The target is a PTS EIIA type-2 domain-containing protein from a Planctomycetota bacterium.

Target sequence: MKMLGFLSQDAIVTDMKSAAKEDAIKELIQVLVEQGQVSADDQDAILKAVLDREAIGSTGLGDGIAIPHVKDCAQVEGLTGAFGRSSSGIQFDAIDGKPVHLVFLILGGPNTTEEHIQVLRKLAALRMNTHFLRFLRNAEDHQGLVDTIQEMAGSVA

Starting minibinder: SRRRNLLLTFAAIYRLFRADLGEEGLRRDPVFQRAKAAYERYVAENTEASAEELVRQFYAYLAR

Modelled complex:
Amino acid sequence: MKMLGFLSQDAIVTDMKSAAKEDAIKELIQVLVEQGQVSADDQDAILKAVLDREAIGSTGLGDGIAIPHVKDCAQVEGLTGAFGRSSSGIQFDAIDGKPVHLVFLILGGPNTTEEHIQVLRKLAALRMNTHFLRFLRNAEDHQGLVDTIQEMAGSVA
Amino acid sequence: SRRRNLLLTFAAIYRLFRADLGEEGLRRDPVFQRAKAAYERYVAENTEASAEELVRQFYAYLAR
Repeated sequence: MKMLGFLSQDAIVTDMKSAAKEDAIKELIQVLVEQGQVSADDQDAILKAVLDREAIGSTGLGDGIAIPHVKDCAQVEGLTGAFGRSSSGIQFDAIDGKPVHLVFLILGGPNTTEEHIQVLRKLAALRMNTHFLRFLRNAEDHQGLVDTIQEMAGSVA
Repeated sequence: SRRRNLLLTFAAIYRLFRADLGEEGLRRDPVFQRAKAAYERYVAENTEASAEELVRQFYAYLAR
């Protein structure tokens, strides 16, 4: 069952290891491969597509959140994605120049444009309602992250 | 400061949706409009800045 329309509980990384943008996106794609949502043969193509989108303008929104994404991703069906939290922080070229600690990766397959945009709207709105960002940062464990994201999903319906 | 946080939020959402929706789609986006309105309301209530000054400050911040 997918939270926010794209996120499986098994695609949540409680503490990411990466320190830089490319490695962080790669780490989250690897989780999707391990969960069987992305083929291992498609990893490099998906990583390139997400980085190409990032190059147009960083999705580091400030206040520690980034939402790397790509639409029309032929390698996936529907909306697929992962979430990671980093205690140490990730250099993500965010608009406020600060490290990112919360990363939502969203891959939109063909014909998912409307659903993808609605997800981006919900996540971008976190910059205007920082209580959930604080709760995600302070969640004690994996279940705490799951519970917070489920509450987030219910409150933006 | 509160002004800086609101401006930063407005700029972040502008940059995000400009890339994904284009200029026309961005202008109609409800999340963008909420961020813009929050910044503009704060400035109108707490400063004597003109509409032209607000536009200049926004674009100057985006150039960073």

All structures and effects described here come from computation, and none has been measured experimentally.

## Variant 1

The starting binder, the first reference, receives two mutations in helix 1: leucine 8 to tyrosine and phenylalanine 17 to glutamate. Leu8 packs against target Ile95 and Asp96, and Phe17 against target Leu120, Arg121 and Ala124.

Predicted binding is weaker. The pose shifts, Tyr8 makes a backbone hydrogen bond with target Arg127, and Glu17 pairs with target Arg121. The new salt bridge probably cannot repay the lost nonpolar packing.

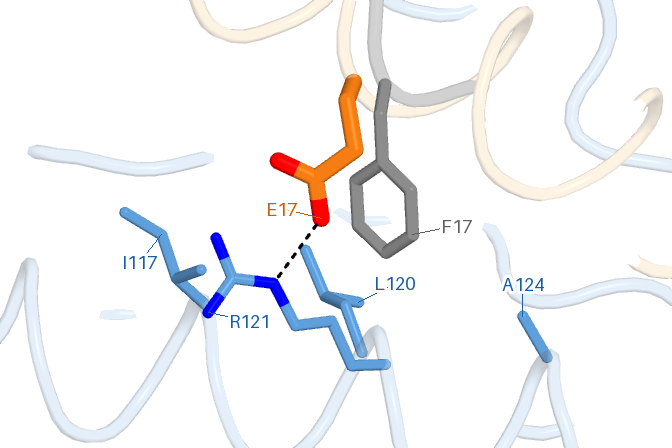
Phenylalanine 17 to glutamate near target Leu120, Arg121 and Ala124, with the old side chain gray, the new one orange and target residues blue. Here and below, any dashes link polar atoms that lie close in one sampled model; the text follows the consensus of the predictions, so the two can differ.

## Variant 2

Isoleucine 13 goes to phenylalanine and alanine 19 to lysine. Ile13 grazes target Ala124 and Met128, while Ala19 lies at the edge of target Arg53 and Ile56.

The predicted effect is strongly negative, and no reliable pose emerges. The ring may be too bulky, or the lysine may repel target Arg53.

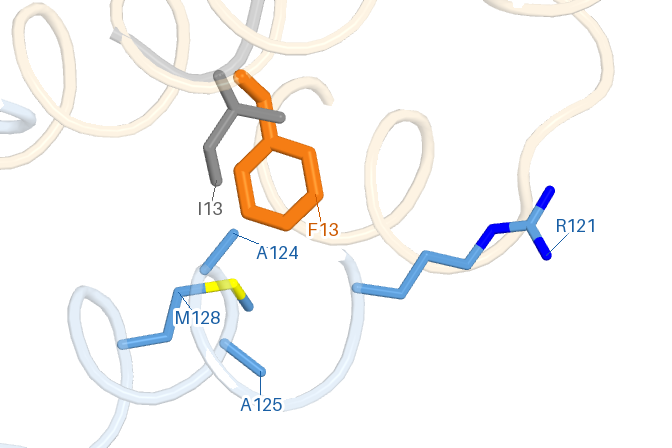
Isoleucine 13 to phenylalanine near target Ala124 and Met128.

## Variant 3

This variant changes phenylalanine 17 to leucine and, in helix 3, arginine 34 to histidine. Phe17 covers target Leu120, Arg121 and Ala124; Arg34 rests on target Met128.

The pair weakens predicted binding. His34 still reaches target Met128, but Leu17 only brushes target Leu120, suggesting that leucine is too small to replace the ring.

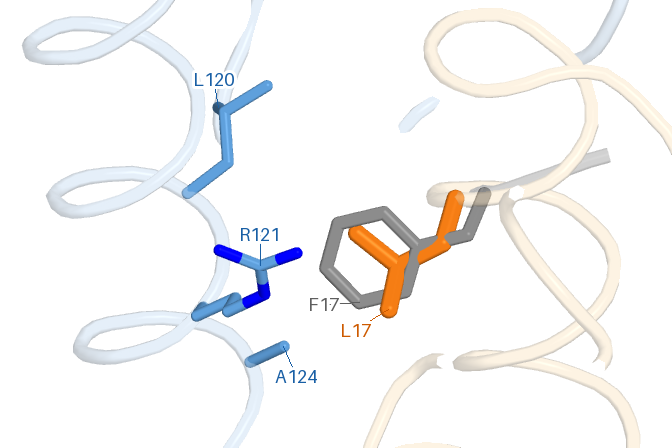
Phenylalanine 17 to leucine beside target Leu120, Arg121 and Ala124.

## Variant 4

The mutations are alanine 12 to methionine and phenylalanine 17 to methionine. Ala12 sits against target Leu61 and Ile95, and Phe17 against the target helix bearing Leu120.

Predicted binding is much weaker, with no dependable placement of the binder. Met12 may crowd a tight space while Met17 lacks the ring's broad surface.

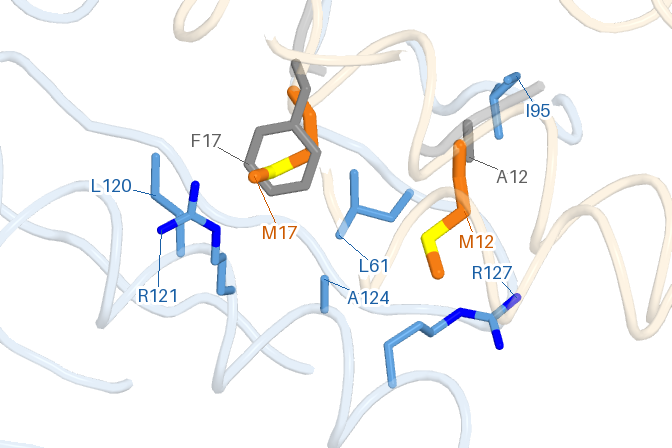
Alanine 12 and phenylalanine 17, each to methionine, with target Leu61, Ile95, Leu120 and Arg121.

## Variant 5

Phenylalanine 10 changes to tyrosine in helix 1, and arginine 64 to glutamine at the C-terminus. Neither old residue touches the target consistently.

The predicted effect is positive, and this variant becomes the reference. The new residues also lack steady target contacts, so the interface does not explain the gain.

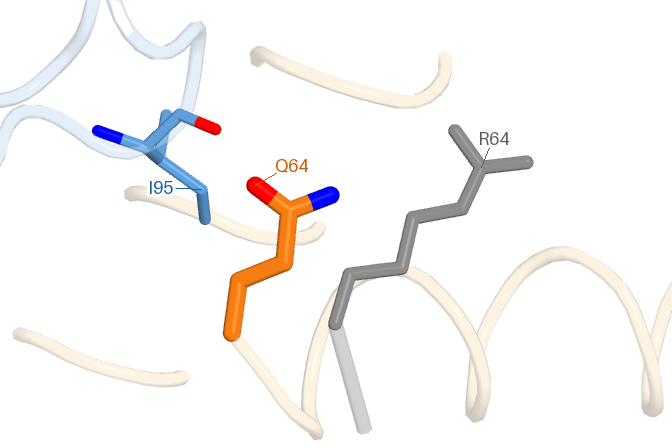
Arginine 64 to glutamine, shown with target Ile95.

## Variant 6

Next come aspartate 29 to tryptophan and arginine 34 to glutamine. Asp29, in a binder loop, forms a salt bridge with target Arg121; Arg34 leans on target Met128.

Predicted binding falls sharply, and the pose is uncertain. Trading a charge partner for a bulky neutral ring is a plausible cause, though Gln34 may contribute.

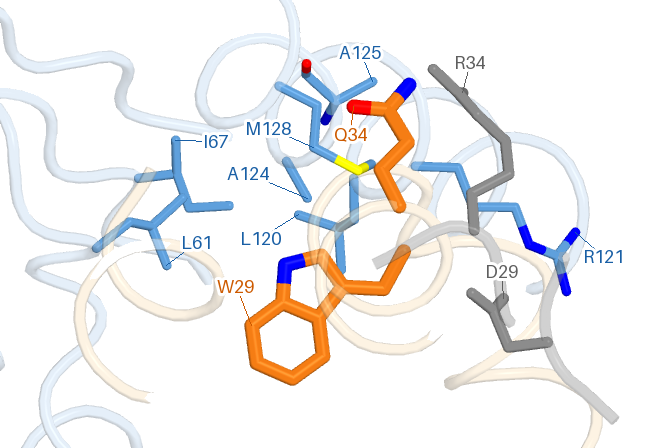
Aspartate 29 to tryptophan and arginine 34 to glutamine, overlaid on the earlier pose near target Arg121 and Met128.

## Variant 7

Isoleucine 13 becomes leucine, and leucine 21 becomes isoleucine. Ile13 skims target Ala124 and Met128, and Leu21 contacts target Ile117.

The predicted effect is negative. Leu13 packs more fully and Ile21 retains its partner, but binder Asn5 and Thr9 lose contacts with target Arg127. Altered branching may nudge helix 1 out of place.

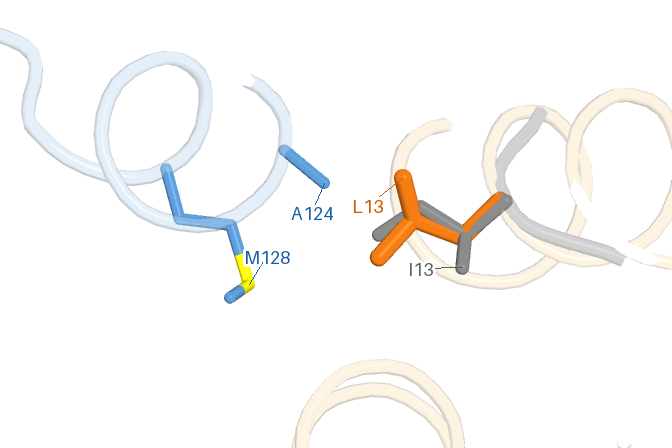
Isoleucine 13 to leucine beside target Ala124 and Met128.

## Variant 8

Here the mutations are arginine 15 to alanine and aspartate 29 to glutamate. Arg15 hydrogen-bonds to the backbone of target Ser58 and Gly60 and touches target Ile95. Asp29 pairs with target Arg121.

Predicted binding weakens. Glu29 preserves the salt bridge, Ala15 makes no lasting contact, and binder Asn5 loses its bond to target Arg127. Either mutation could be responsible.

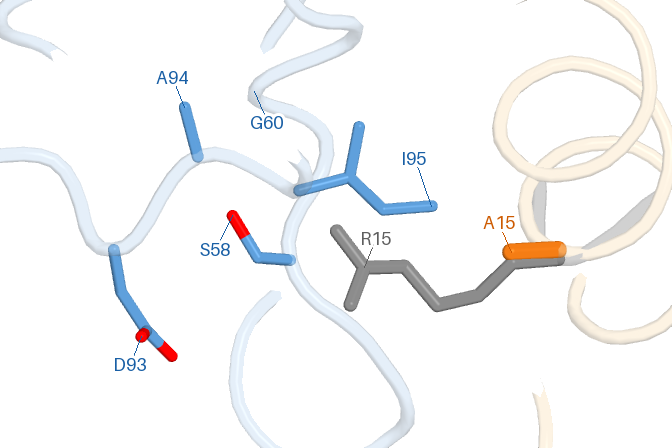
Arginine 15 to alanine near target Ser58, Gly60 and Ile95.

## Variant 9

Asparagine 5 to lysine accompanies phenylalanine 17 to leucine. Asn5 hydrogen-bonds to target Arg127, and Phe17 spans target Leu120, Arg121 and Ala124.

The result is weaker predicted binding. Lys5 finds no steady partner, and Leu17 reaches only target Leu120. As in variant 3, reduced coverage at position 17 is a likely factor.

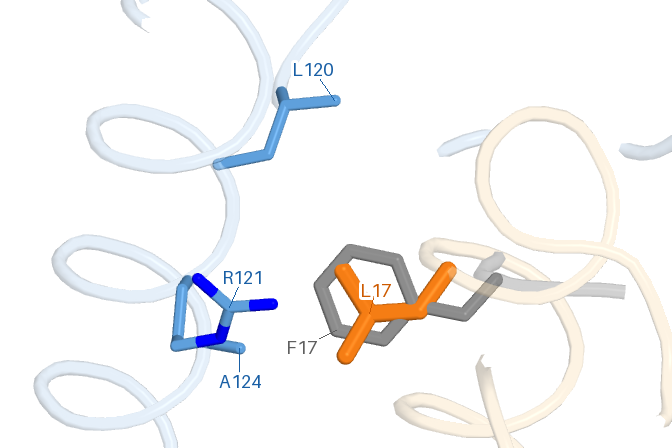
Phenylalanine 17 to leucine, with target Leu120, Arg121 and Ala124.

## Variant 10

Both mutations lie in helix 4: alanine 49 to glutamate and valine 55 to isoleucine. Neither position has a steady target contact.

Predicted binding is stronger, and the reference now carries these mutations along with Tyr10 and Gln64. Glu49 and Ile55 stay off the target, but binder Phe58 and Tyr59 now pack against target Met128, while Phe17 loses target Ala124. The effect is probably indirect, through how helix 4 sits.

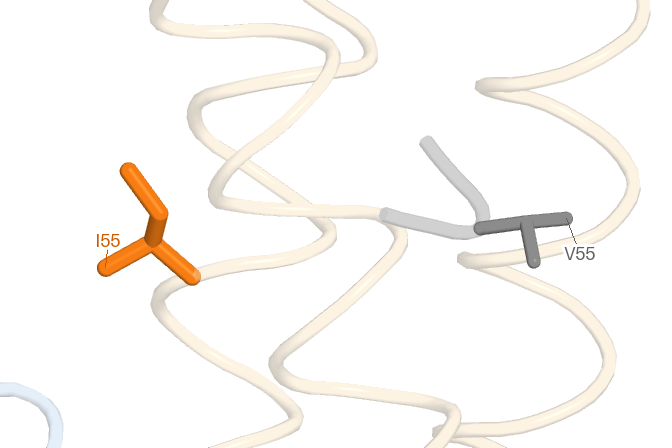
Valine 55 to isoleucine, with the old binder overlaid on the new pose and no target residue close enough to draw.

## Variant 11

Arginine 15 goes to asparagine and aspartate 20 to leucine. Arg15 lies along target Gly57, Ser58 and Gly60. Asp20 forms a salt bridge with target Arg53 and a hydrogen bond with target His69.

The predicted effect is large and negative. Asn15 keeps a bond to the target Ser58 backbone. Leu20 packs against target Lys71 and Ile117 but cannot replace the carboxylate's polar interactions, which is probably the greater loss.

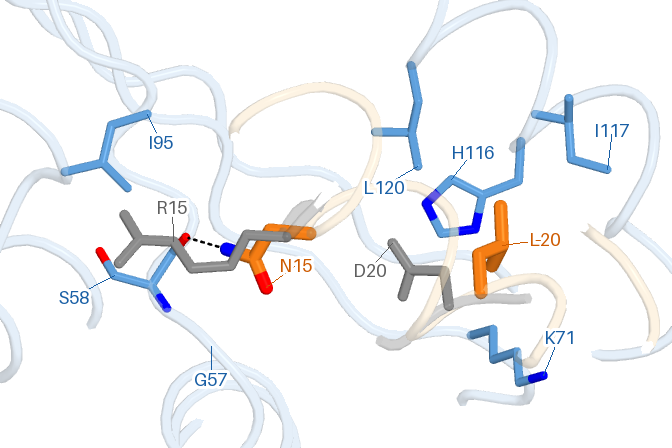
Arginine 15 to asparagine and aspartate 20 to leucine near target Gly57, Ser58, Lys71 and Ile117.

## Variant 12

This variant combines phenylalanine 17 to asparagine with phenylalanine 58 to glutamine. Phe17 touches target Leu120 and Arg121, and Phe58 touches target Met128.

Predicted binding is far weaker, and no convincing complex forms. Two polar amides presumably make poor substitutes on these largely nonpolar surfaces.

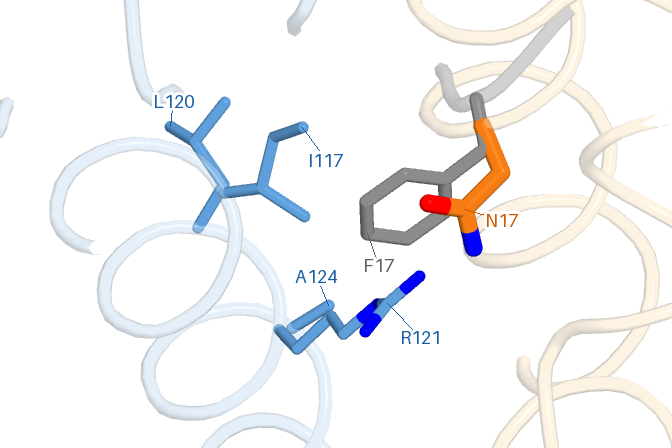
Phenylalanine 17 to asparagine near target Leu120 and Arg121.

## Variant 13

Leucine 8 changes to tyrosine and phenylalanine 17 to tryptophan. Leu8 rests on target Ile95 and Asp96, and Phe17 on target Leu120 and Arg121.

A strongly negative effect is predicted, without a trustworthy pose. Either larger ring may exceed the available room.

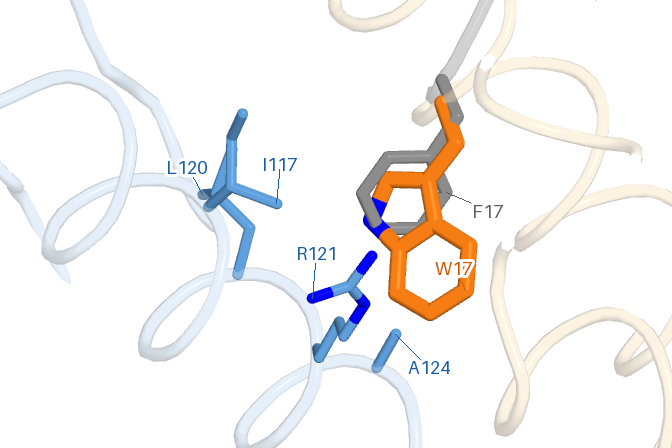
Phenylalanine 17 to tryptophan near target Leu120 and Arg121.

## Variant 14

The mutations are alanine 19 to leucine and tyrosine 61 to phenylalanine. Ala19 contacts target Ile56. Tyr61, in helix 4, packs against target Arg121 and shares a backbone hydrogen bond with it.

Predicted binding drops steeply. Leu19 still meets target Ile56, but Phe61 lies against target Ile95 instead. This suggests that helix 4 is repositioned, though which mutation moves it is unclear.

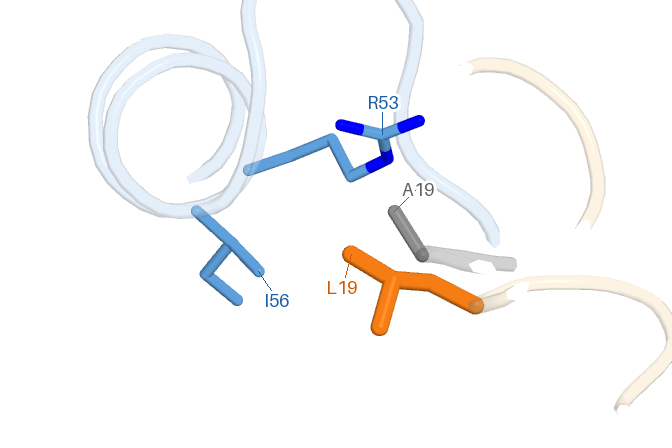
Alanine 19 to leucine beside target Arg53 and Ile56.

## Variant 15

Tyrosine 61 becomes glutamate, and leucine 62 becomes tryptophan. Both old residues touch target Arg121, and Leu62 also covers target Ala124 and Ala125.

The predicted effect is markedly negative. Neither new residue holds a target contact, and binder Phe58 and Tyr59 leave target Met128. Added charge or bulk seems to dislodge helix 4.

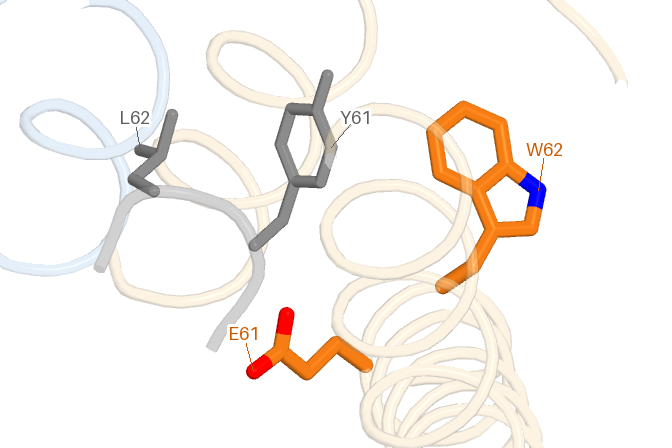
Leucine 62 to tryptophan and tyrosine 61 to glutamate, with the old binder overlaid on the new pose and no target residue within drawing range.

## Variant 16

Asparagine 5 goes to arginine, and tyrosine 59 to arginine. Asn5 hydrogen-bonds to target Arg127, while Tyr59 lies on target Met128.

Predicted binding is essentially unchanged, and the reference stays. Arg5 gains a salt bridge with target Asp63 but approaches the like-charged target Arg127, and Arg59 only grazes target Met128. Gains and losses may cancel.

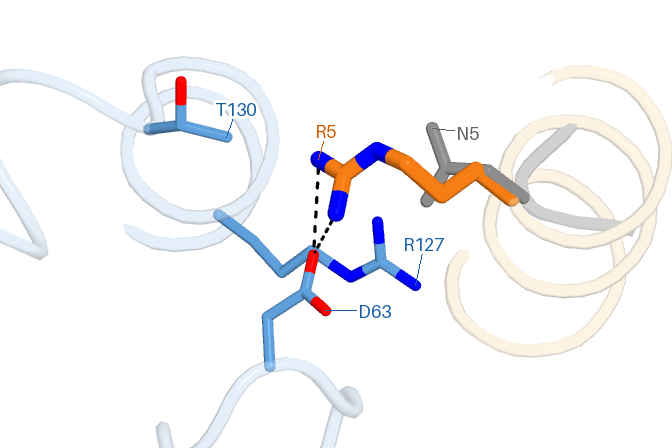
Asparagine 5 to arginine near target Asp63 and Arg127.

## Variant 17

Leucine 8 to arginine is paired with aspartate 20 to alanine. Leu8 contacts target Ile95 and Asp96; Asp20 engages target Arg53, His69 and Lys71.

Much weaker binding is predicted, and the pose cannot be trusted. As in variant 11, a basic target patch loses its acidic partner, although Arg8 may also suit target Ile95 poorly.

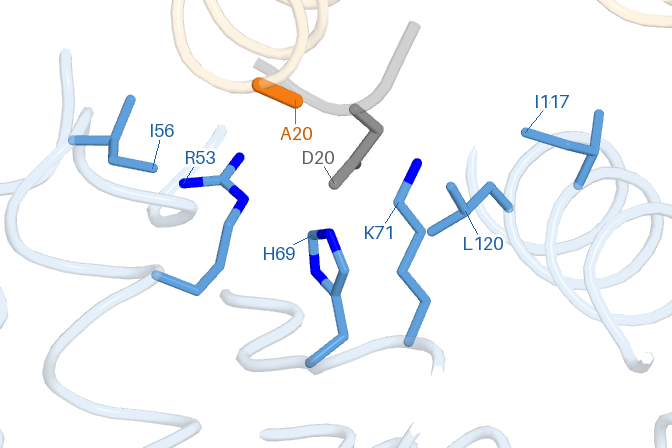
Aspartate 20 to alanine near target Arg53, His69 and Lys71.

## Variant 18

Arginine 15 changes to glycine and phenylalanine 58 to leucine. Arg15 bonds to the backbone of target Ser58 and Gly60, and Phe58 packs against target Met128.

The predicted effect is neutral, so neither mutation is kept. Gly15 has no steady contact, Leu58 still meets target Met128, and binder Tyr59 gains a hydrogen bond to that residue's backbone. Arg15 thus appears dispensable here, which casts suspicion on the accompanying mutations in variants 8 and 11.

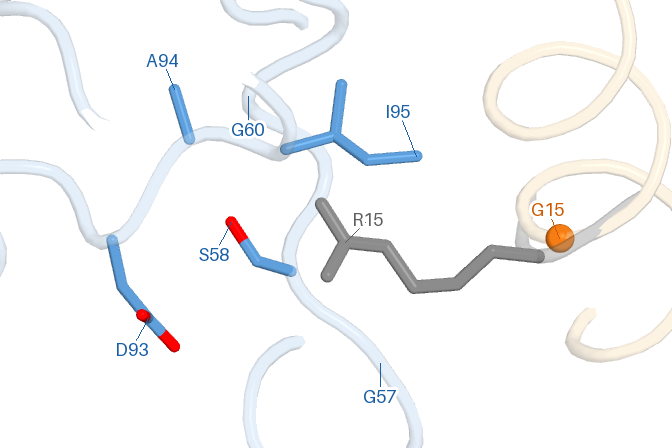
Arginine 15 to glycine near target Ser58, Gly60 and Ile95.

## Variant 19

Leucine 16 becomes phenylalanine, and phenylalanine 17 becomes tyrosine. Leu16 nestles against target Leu61 and Ile67, and Phe17 against target Leu120 and Arg121.

Predicted binding is far weaker, with no credible pose. Phe16 may overfill its site, or the hydroxyl of Tyr17 may be hard to accommodate.

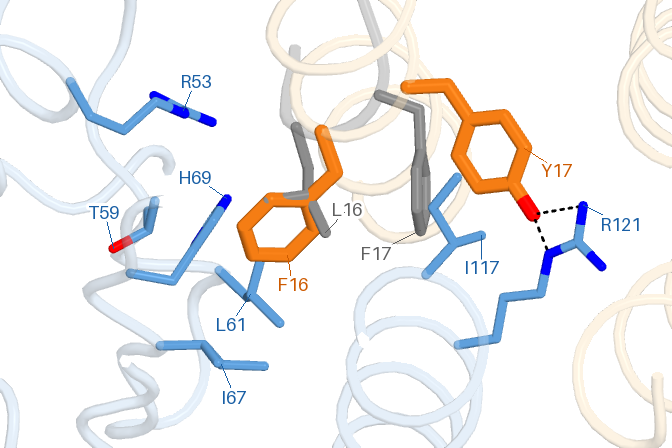
Leucine 16 to phenylalanine and phenylalanine 17 to tyrosine near target Leu61, Ile67 and Arg121.

## Final design

The best design is variant 10, with Tyr10, Glu49, Ile55 and Gln64. Its modelled interface is confident, and its predicted binding is much stronger than that of the starting binder.

Final sequence: SRRRNLLLTYAAIYRLFRADLGEEGLRRDPVFQRAKAAYERYVAENTEESAEELIRQFYAYLAQ

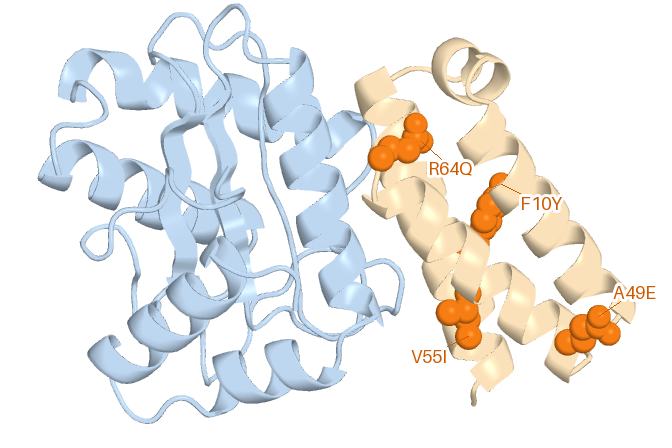
The final complex, with the target pale blue, the binder pale orange and side chains that differ from the start as orange spheres.

Mutations always come in pairs here, so preferences at single positions are inferences. The predictions favor a first helix with closely fitted nonpolar side chains: Leu8 on target Ile95, a small Ala12 on target Leu61, Leu16 on target Leu61 and Ile67, Ala19 on target Ile56 and Leu21 on target Ile117. They favor phenylalanine at 17, against target Leu120 and Arg121; every variant replacing it is predicted to bind more weakly.

They also favor acidic partners for the target's basic residues, with Asp20 facing target Arg53 and His69, and Asp29 facing target Arg121. Helix 4 fares best with a nonpolar residue at 58 on target Met128, and with Tyr61 and Leu62 against the target helix around Arg121. Positions 5, 15 and 59 look more tolerant.

The predictions argue against enlarging the snug residues of helix 1, removing the charge at 20 or 29, and putting polar groups in place of nonpolar contacts. Both gains come from positions with no steady target contact when mutated, so the favored approach is to preserve these anchors and refine the binder around them.